# Side-chain requirements for a nanobody against ATP phosphoribosyltransferase

ATP phosphoribosyltransferase catalyses the first step of histidine biosynthesis. The target here comes from the Bacteroidota/Chlorobiota group and may be a single domain of the enzyme. Its site combines a helix, largely hydrophobic strands and the surrounding loops. The binder is a 117-residue nanobody, numbered sequentially rather than by an antibody scheme.

Target sequence: MSQLRIAIQKSGRLQEDSLKLLKESGLQFSNGRDQLKAQVGNLPIELLFLRDDDIPQYVEDRVADIGIVGEKRVG

Starting nanobody: QVQLQESGGGLVQAGGSLRLSCAASGSSISGDLVGWYRQAPGKQRELVAVIISKRTPYADSVKGRFTISRDNAKNTVYLQMDSLRPEDTAVYYCNALDTTYGGGSYWGQGTQVTVSS

This is the structural model for those sequences.
Amino acid sequence: MSQLRIAIQKSGRLQEDSLKLLKESGLQFSNGRDQLKAQVGNLPIELLFLRDDDIPQYVEDRVADIGIVGEKRVG
Amino acid sequence: QVQLQESGGGLVQAGGSLRLSCAASGSSISGDLVGWYRQAPGKQRELVAVIISKRTPYADSVKGRFTISRDNAKNTVYLQMDSLRPEDTAVYYCNALDTTYGGGSYWGQGTQVTVSS
């Protein structure tokens, strides 16, 4: 099977929240400025760094399997 | 809030099998990205298998030997481990990641798997 694709925001505070959530889940990946995608660990899992407005369309079109947004407040 | 409890670990000889369970309480994890991780002494925790929807990606080191599955009625995710090797020795953890807005990440306490040669 091809890559599992997870869409997250490409920049800004929402990206920071999403990256924090992924790191708290133990996902290992590298990220840098202007990066479009990243491999997760040694599994066929890929992060796609997208504009916020594009994430719903990528998931709807099945280009990404899921989209992740960060936490919005104290729980 | 979701609480996760791993079980099913133990001591087994190389070539043997174990089935780990990750039972969730509090909320359903049926829509979550659920991963099994392991951490051997002196090493970093590593992801070995994930289940989300119909997708079950595996690390190369366990592909063909481990099978992740989910029973939504029991709110439980399983890791069937076959053809175990001494290098599979580790504490195994499950994580549930709620990908919806306002969701979070939840870890279990871990279960020890020891594979003797």
């Amino acid at each position: 099977m091809s890559q599992l694709r997870i869409a997250i925001q490409k920049s800004g505070r929402l990206q920071e929240d999403s990256l924090k959530l992924l790191k708290e889940s133990g996902l290992q990946f590298s990220n840098g400025r202007d990066q479009l995608k990243a491999q997760v660990g040694n599994l066929p899992i890929e992060l796609l760094f997208l504009r916020d407005d594009d994430i719903p369309q990528y998931v709807e079109d099945r280009v990404a399997d899921i989209g992740i947004v960060g936490e919005k407040r104290v729980g | 809030q979701v609480q996760l409890q791993e079980s099913g670990g133990g001591l087994v000889q190389a070539g043997g099998s174990l089935r780990l369970s990750c039972a969730a309480s509090g909320s359903s994890i049926s829509g979550d990205l659920v991963g099994w991780y392991r951490q051997a002494p002196g090493k970093q925790r590593e992801l070995v298998a994930v289940i989300i929807s119909k997708r079950t990606p595996y690390a190369d080191s366990v592909k063909g030997r481990f099978t992740i599955s989910r029973d939504n009625a029991k709110n439980t995710v399983y890791l069937q481990m076959d053809s175990l090797r001494p290098e599979d020795t580790a504490v195994y953890y499950c994580n549930a990641l709620d990908t919806t807005y306002g969701g979070g990440s939840y870890w279990g306490q871990g279960t020890q798997v020891t594979v003797s040669s």

Every structure and outcome below is a computed prediction, not an experimental finding. Each mutant is built on and compared with the template, meaning the best design so far.

## Contacts with the strands and helix

I52A changes a CDR2 isoleucine that rests on the target's Leu4 and Ile66. The mutant scores above the starting design and becomes the template. Alanine still reaches Leu4, while the binder's Leu33 gains contact with target Ile6. The smaller side chain probably lets its neighbours settle closer to the strands.

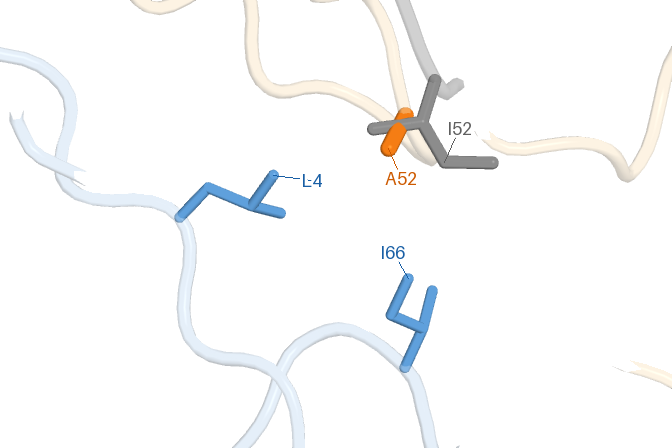
I52A beside target Leu4 and Ile66, with the old side chain in gray, the new one in orange and target residues in blue. Throughout, dashed lines are the polar contacts of just the one model drawn; the text goes by what most predictions agree on, which may be fewer bonds.

In CDR3, N95R replaces an asparagine that lies against target Ser25 and hydrogen bonds to it. Predicted affinity is lower, so Asn95 stays. Arginine reaches the backbone of Glu24, but the binder's Leu33, Tyr37 and Val50 lose their packing on Ile6, Gly26 and Ile45, respectively. Its length may disturb how the surfaces fit.

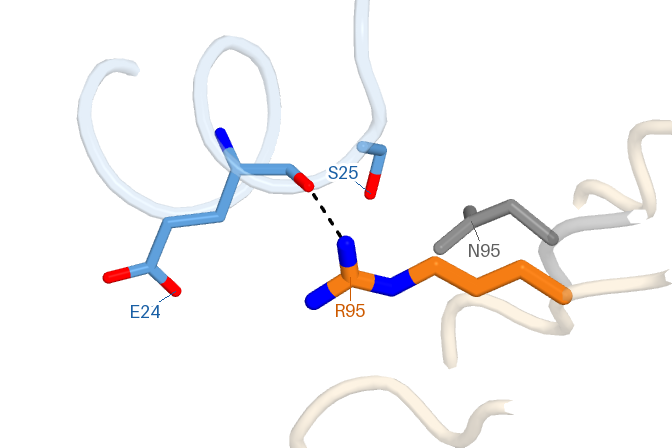
N95R with target Glu24 and Ser25.

Further along CDR3, Y101L replaces a tyrosine lying on the target's Gly70 and Glu71. This mutant is superior by the score and is carried forward. Leucine packs against Asp17, Ile68, Val69 and Gly70, and the backbones of binder residues 99 and 101 both hydrogen bond to that of Val69. It appears to fit between helix and strand, drawing the loop into place.

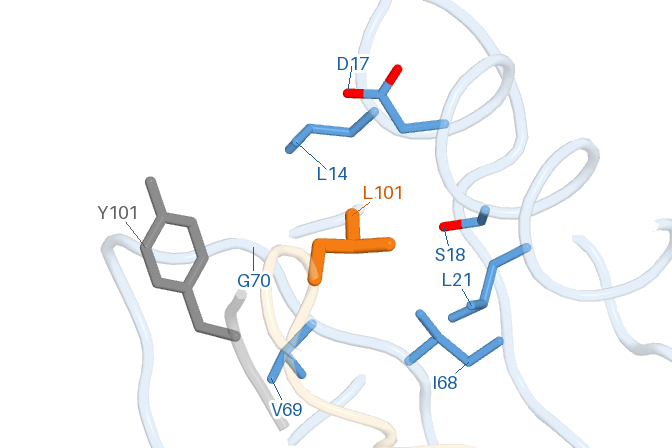
Y101L among target Leu14, Asp17, Ser18, Leu21, Ile68, Val69 and Gly70.

## The charged patch and neighbouring surfaces

K54D reverses the charge of a CDR2 lysine that sits near the target's positive Arg62. The score is essentially unchanged, and the template is retained. Aspartate now lies near the negative Asp65, so one repulsion may simply replace another.

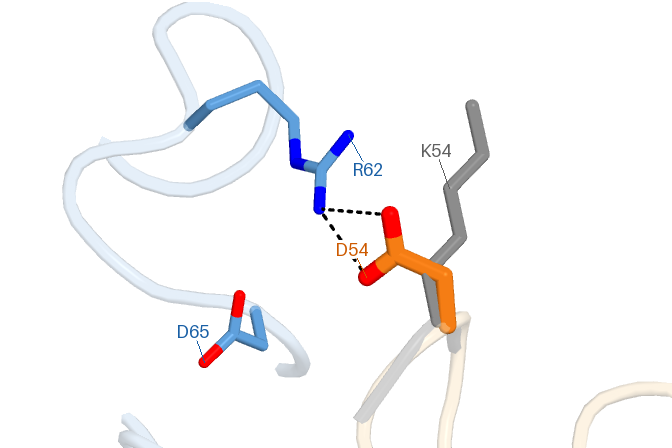
K54D near target Arg62 and Asp65.

D32F+K54D+L97M combines that reversal near Arg62 with changes to CDR1 Asp32, which grazes target Ile66, and CDR3 Leu97, which packs on Leu21 and Leu22. Predicted affinity is higher, and all three substitutions enter the template. Met97 keeps the helix contacts and adds Ser25 and Ile68. Asp54 now forms a salt bridge with Arg62, Phe32 has no consistent target contact, and Asn95 loses its hydrogen bond. Methionine's reach is a plausible contributor, but no single substitution can be credited, and K54D alone makes little difference.

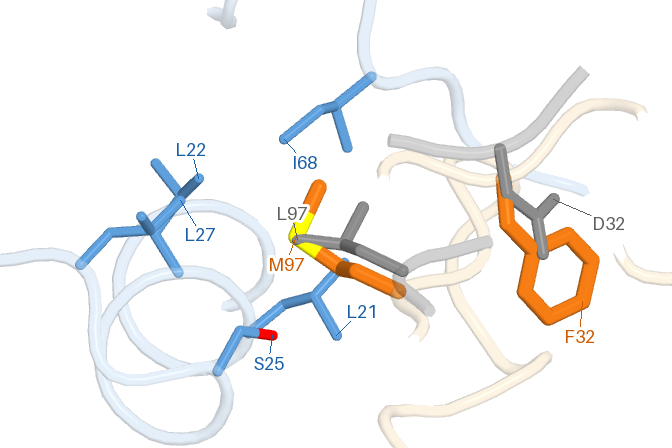
L97M and D32F, with target Leu21, Leu22, Ser25, Leu27 and Ile68.

Y58F removes the hydroxyl from a CDR2 tyrosine that only brushes the target's Leu43 and Pro44. The mutant scores level with the template and is not kept. Phenylalanine is equally peripheral, suggesting that the hydroxyl contributes little.

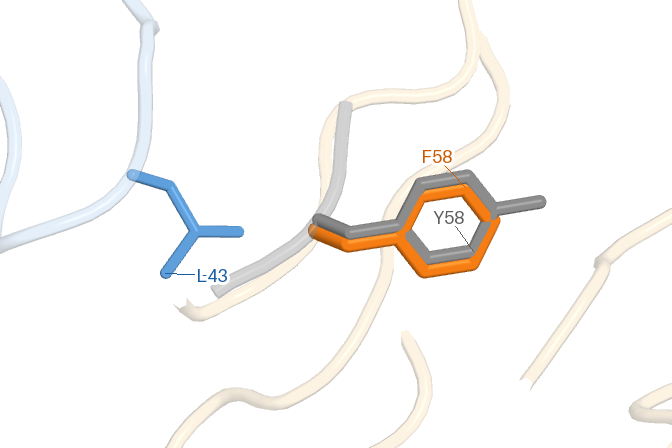
Y58F beside target Leu43.

The CDR2 arginine replaced in R55Y packs on target Leu4 and Asp65 and forms a salt bridge with the latter, though it also lies near Arg62. By the score, the mutant is inferior. Tyrosine preserves the packing and hydrogen bonds to Asp65, but cannot pair charges with it. The binder's Asp54 also loses its bridge to Arg62, and Leu33 leaves Ile6. Arg55, which is retained, probably helps hold this patch in register.

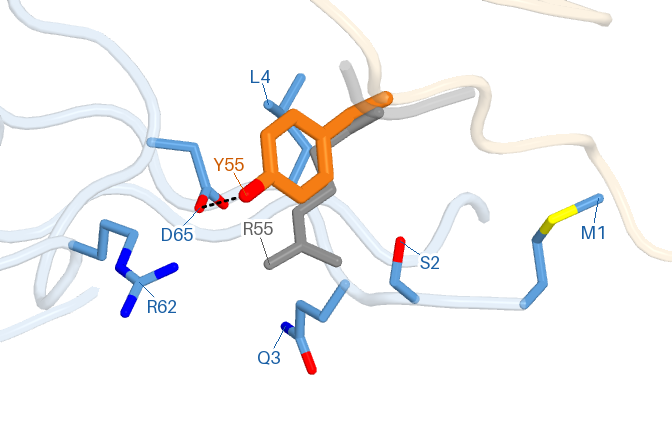
R55Y with target Met1, Ser2, Gln3, Leu4, Arg62 and Asp65.

## The rim of the interface

T100R places a positive charge in CDR3, where threonine touches the target's Glu71. Predicted affinity is comparable, and threonine stays. Arginine lies against Val69 without forming a salt bridge to Glu71, a reminder that nearby opposite charges need not pair.

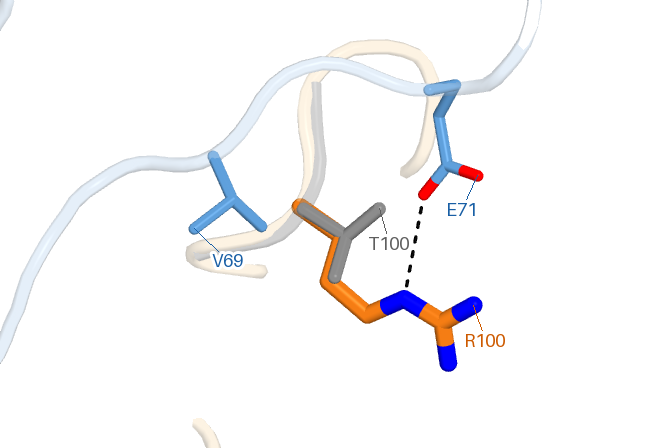
T100R with target Val69 and Glu71.

S53E lengthens a CDR2 serine that makes only glancing contact with target Asp65 and Ile66. The score hardly moves, leaving the template as it is. Glutamate packs on Ile66, but its charge finds no partner, which may limit the value of that contact.

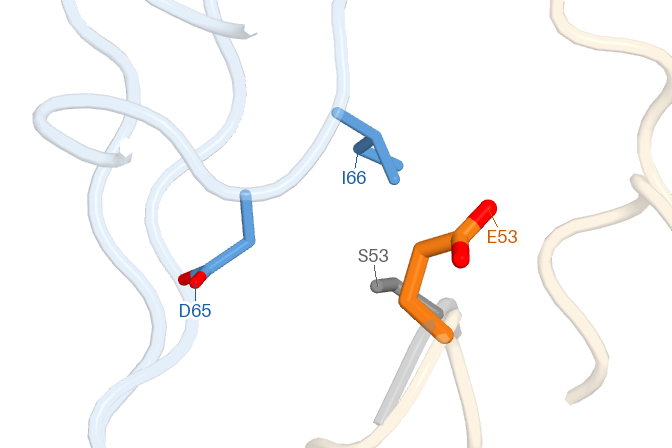
S53E beside target Asp65 and Ile66.

Also in CDR2, A59T enlarges an alanine resting on the target's Leu43. Mutant and template score alike, so alanine remains. Threonine makes the same contact, suggesting that there is spare room here but little to gain from filling it.

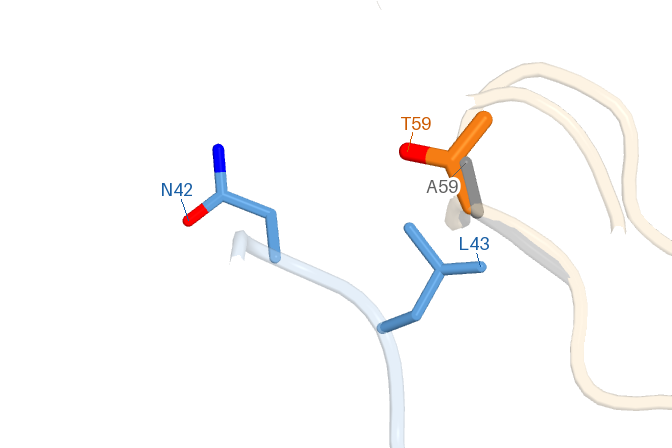
A59T with target Asn42 and Leu43.

## The CDR3 tip and the CDR2 strand

L101Y restores the original tyrosine in place of the leucine that touches target Asp17, Ser18 and Ile68 through Gly70 and shares a backbone hydrogen bond with Val69. It scores below the template and is dropped. Tyrosine loses all of these contacts and merely skims Lys72. Consistent with the forward substitution, the ring seems too bulky for the space leucine occupies.

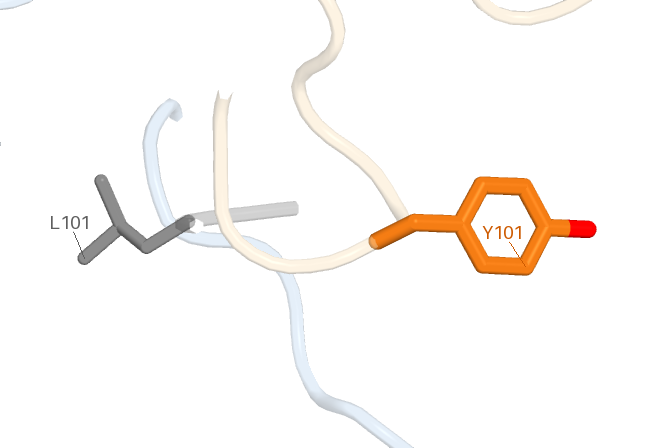
L101Y, with the old binder laid onto the new pose and no target residue close enough to be drawn.

P57L+T100L+L101S changes that same leucine, together with CDR2 Pro57, which packs on target Leu4, Pro44 and Ile45, and Thr100, which touches Glu71. Predicted affinity is far lower, and none of the substitutions is kept. Leu57 retains proline's partners, but the binder's Val50 and Ala59 lose Ile45 and Leu43. Leu100 makes only marginal contacts. Ser101 hydrogen bonds to Gln9, Ser18 and the Val69 backbone, yet gives up leucine's packing. Lost hydrophobic contact at either end could be responsible, although the effects cannot be separated.

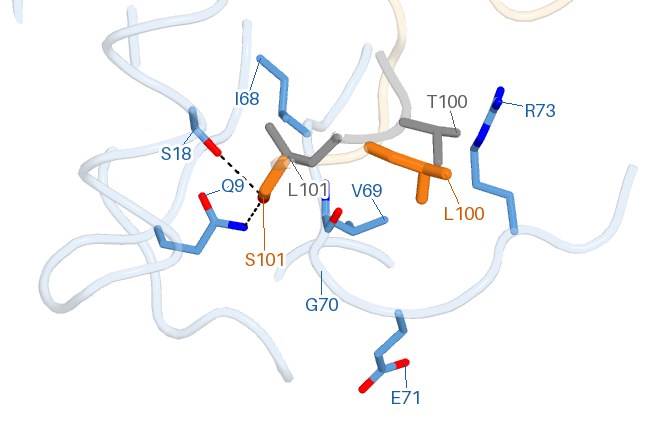
L101S and T100L with target Gln9, Ser18, Ile68, Val69, Gly70, Glu71 and Arg73.

S53N+Y58R+L101T again alters the leucine between helix and strand, along with Ser53 and Tyr58, which lightly touch the target near Asp65 and Leu43, respectively. The combination is inferior by the score and is set aside. Asn53 hydrogen bonds to the Asp65 backbone, and Arg58 stays peripheral. Thr101 keeps Asp17, Ser18 and the backbone bond but no longer packs on Ile68 through Gly70. Its shorter reach is a likely cause, though it is not tested alone.

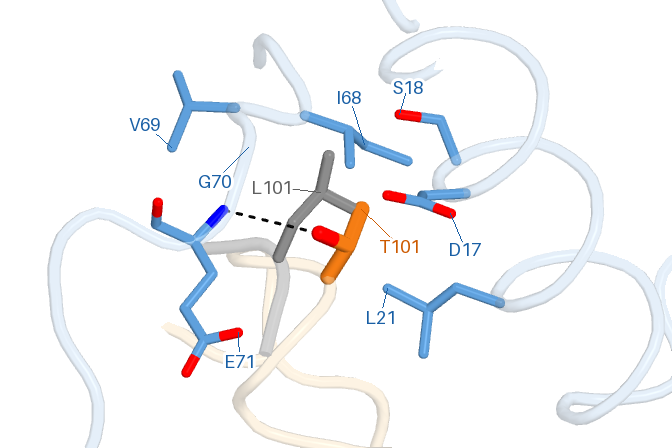
L101T with target Asp17, Ser18, Leu21, Ile68, Val69, Gly70 and Glu71.

## The hydrophobic face

In CDR1, L33S replaces a leucine that covers the target's Ile6 and Ile66. Predicted affinity is lower, so leucine stays. Serine scarcely reaches Ile66, and the binder's Met97 loses Ile68. A small polar group probably leaves these nonpolar strands poorly covered.

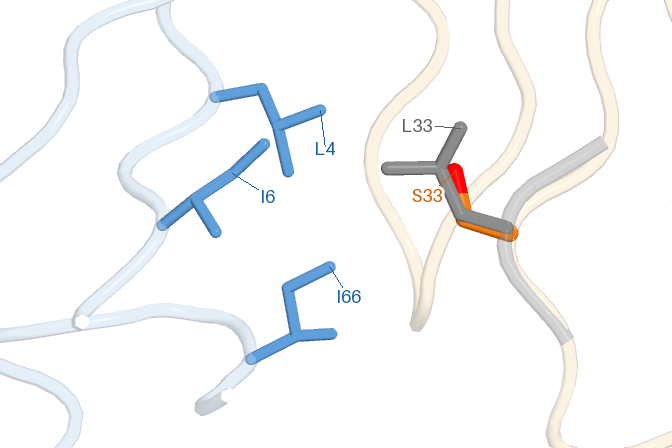
L33S with target Leu4, Ile6 and Ile66.

P57F puts an aromatic ring in place of the proline seated on target Leu4, Pro44 and Ile45. This mutant scores far below the template and is discarded. Phenylalanine contacts Gln3, Leu4 and Pro44 but misses Ile45, while the binder's Arg55 stops packing on Leu4 and Asp65. Proline's compact shape or its rigid backbone may be needed here, which would also fit the result for the mutant containing Leu57.

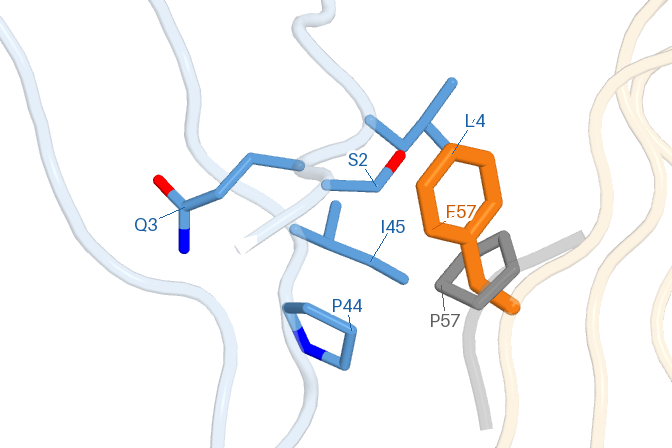
P57F with target Ser2, Gln3, Leu4, Pro44 and Ile45.

M97I exchanges the methionine spanning target Leu21, Leu22, Ser25 and Ile68 for a shorter, branched residue. The result is inferior by the score, and methionine remains. Isoleucine reaches only Leu21 and Ser25, and the binder's Leu33 loses Ile66. Although Thr99 gains packing on Ile66 and Ile68, this apparently cannot replace a flexible chain linking helix and strand.

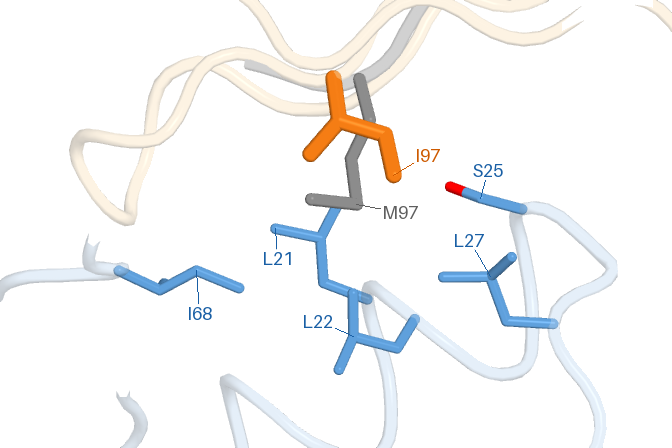
M97I with target Leu21, Leu22, Ser25, Leu27 and Ile68.

A52F+R55Y+L101Y introduces aromatics at Ala52, which now rests on target Leu4 and Ile66, at Arg55, the partner of Asp65, and at Leu101, beside Val69. Predicted affinity is much lower, and the template stands. Phe52 keeps alanine's partners, but the binder's Leu33 loses Ile6. The salt bridges to Arg62 and Asp65 disappear, and Tyr101 moves out to Glu71 and Lys72. Each tyrosine substitution scores below the template on its own, so phenylalanine's share of the loss is uncertain.

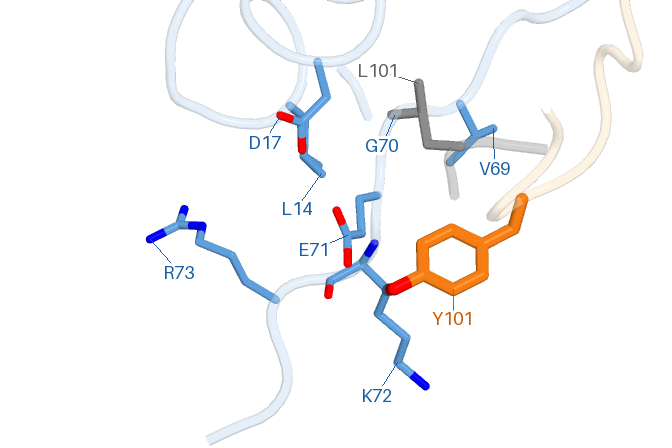
L101Y in the triple mutant, with target Leu14, Asp17, Val69, Gly70, Glu71, Lys72 and Arg73.

## The edge beside target Leu43

A59V returns to the alanine on Leu43 with a branched, nonpolar side chain. The score is much the same, and the substitution is not adopted. Valine, like threonine, simply maintains that contact, so polarity seems to matter little here.

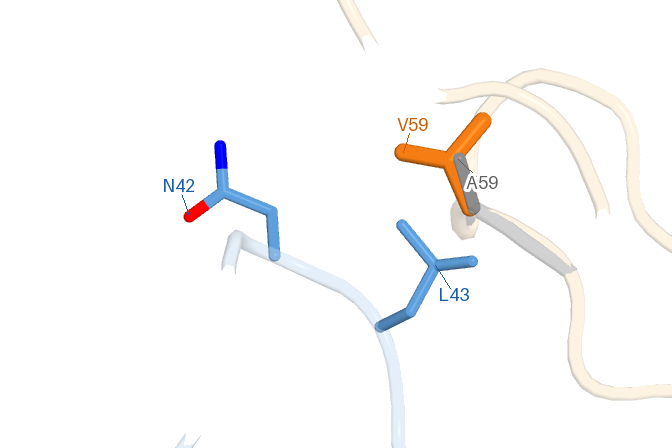
A59V with target Asn42 and Leu43.

Y58L removes the aromatic ring that brushes Leu43 and Pro44. Predicted affinity shows no clear change, and tyrosine stays. Leucine touches these residues just as lightly, suggesting that the ring is as dispensable as its hydroxyl.

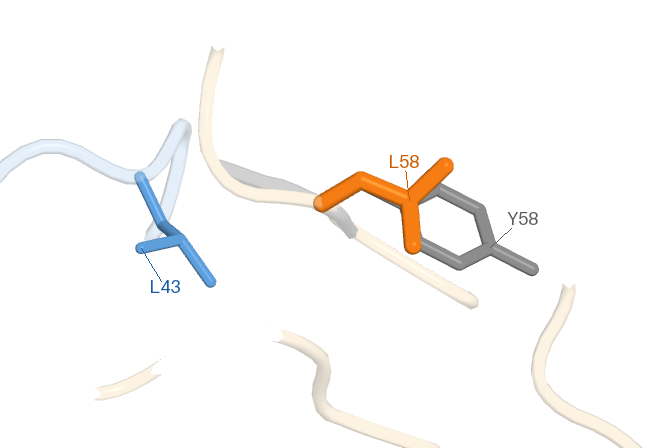
Y58L beside target Leu43.

## The interface as a whole

The best design carries D32F+I52A+K54D+L97M+Y101L. It scores far above the starting nanobody, and its interface is predicted with confidence.

Final nanobody: QVQLQESGGGLVQAGGSLRLSCAASGSSISGFLVGWYRQAPGKQRELVAVIASDRTPYADSVKGRFTISRDNAKNTVYLQMDSLRPEDTAVYYCNAMDTTLGGGSYWGQGTQVTVSS

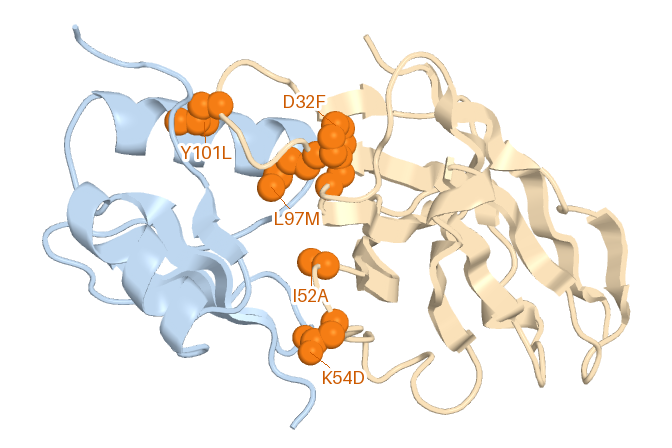
The final complex, with the target in pale blue, the binder in pale orange and side chains that differ from the start as orange spheres.

The predictions favor closely fitted, nonpolar side chains across the target's strands and helix. On the binder, this means leucine at 33 over Ile6 and Ile66, a small residue at 52, proline at 57 against Leu4, Pro44 and Ile45, and methionine at 97 reaching from the helix to Ile68. Leucine is preferred at 101, where it packs between helix and strand while the CDR3 backbone pairs with Val69.

Among polar contacts, the predictions favor arginine at binder position 55 opposite Asp65 and the compact asparagine at 95 beside Ser25. Aspartate at 54 can pair with Arg62 but offers no predicted gain alone. Framework Tyr37 and Trp107 hydrogen bond to the target backbone at the end of the helix, and Leu47 and Val50 cover Leu43 and Ile45, although none of these is varied. Positions 53, 58, 59 and 100 tolerate the single substitutions tried.

The changes to avoid, by these predictions, are aromatics at 55, 57 or 101, arginine at 95, isoleucine at 97, serine at 33 and, less certainly, small polar residues at 101.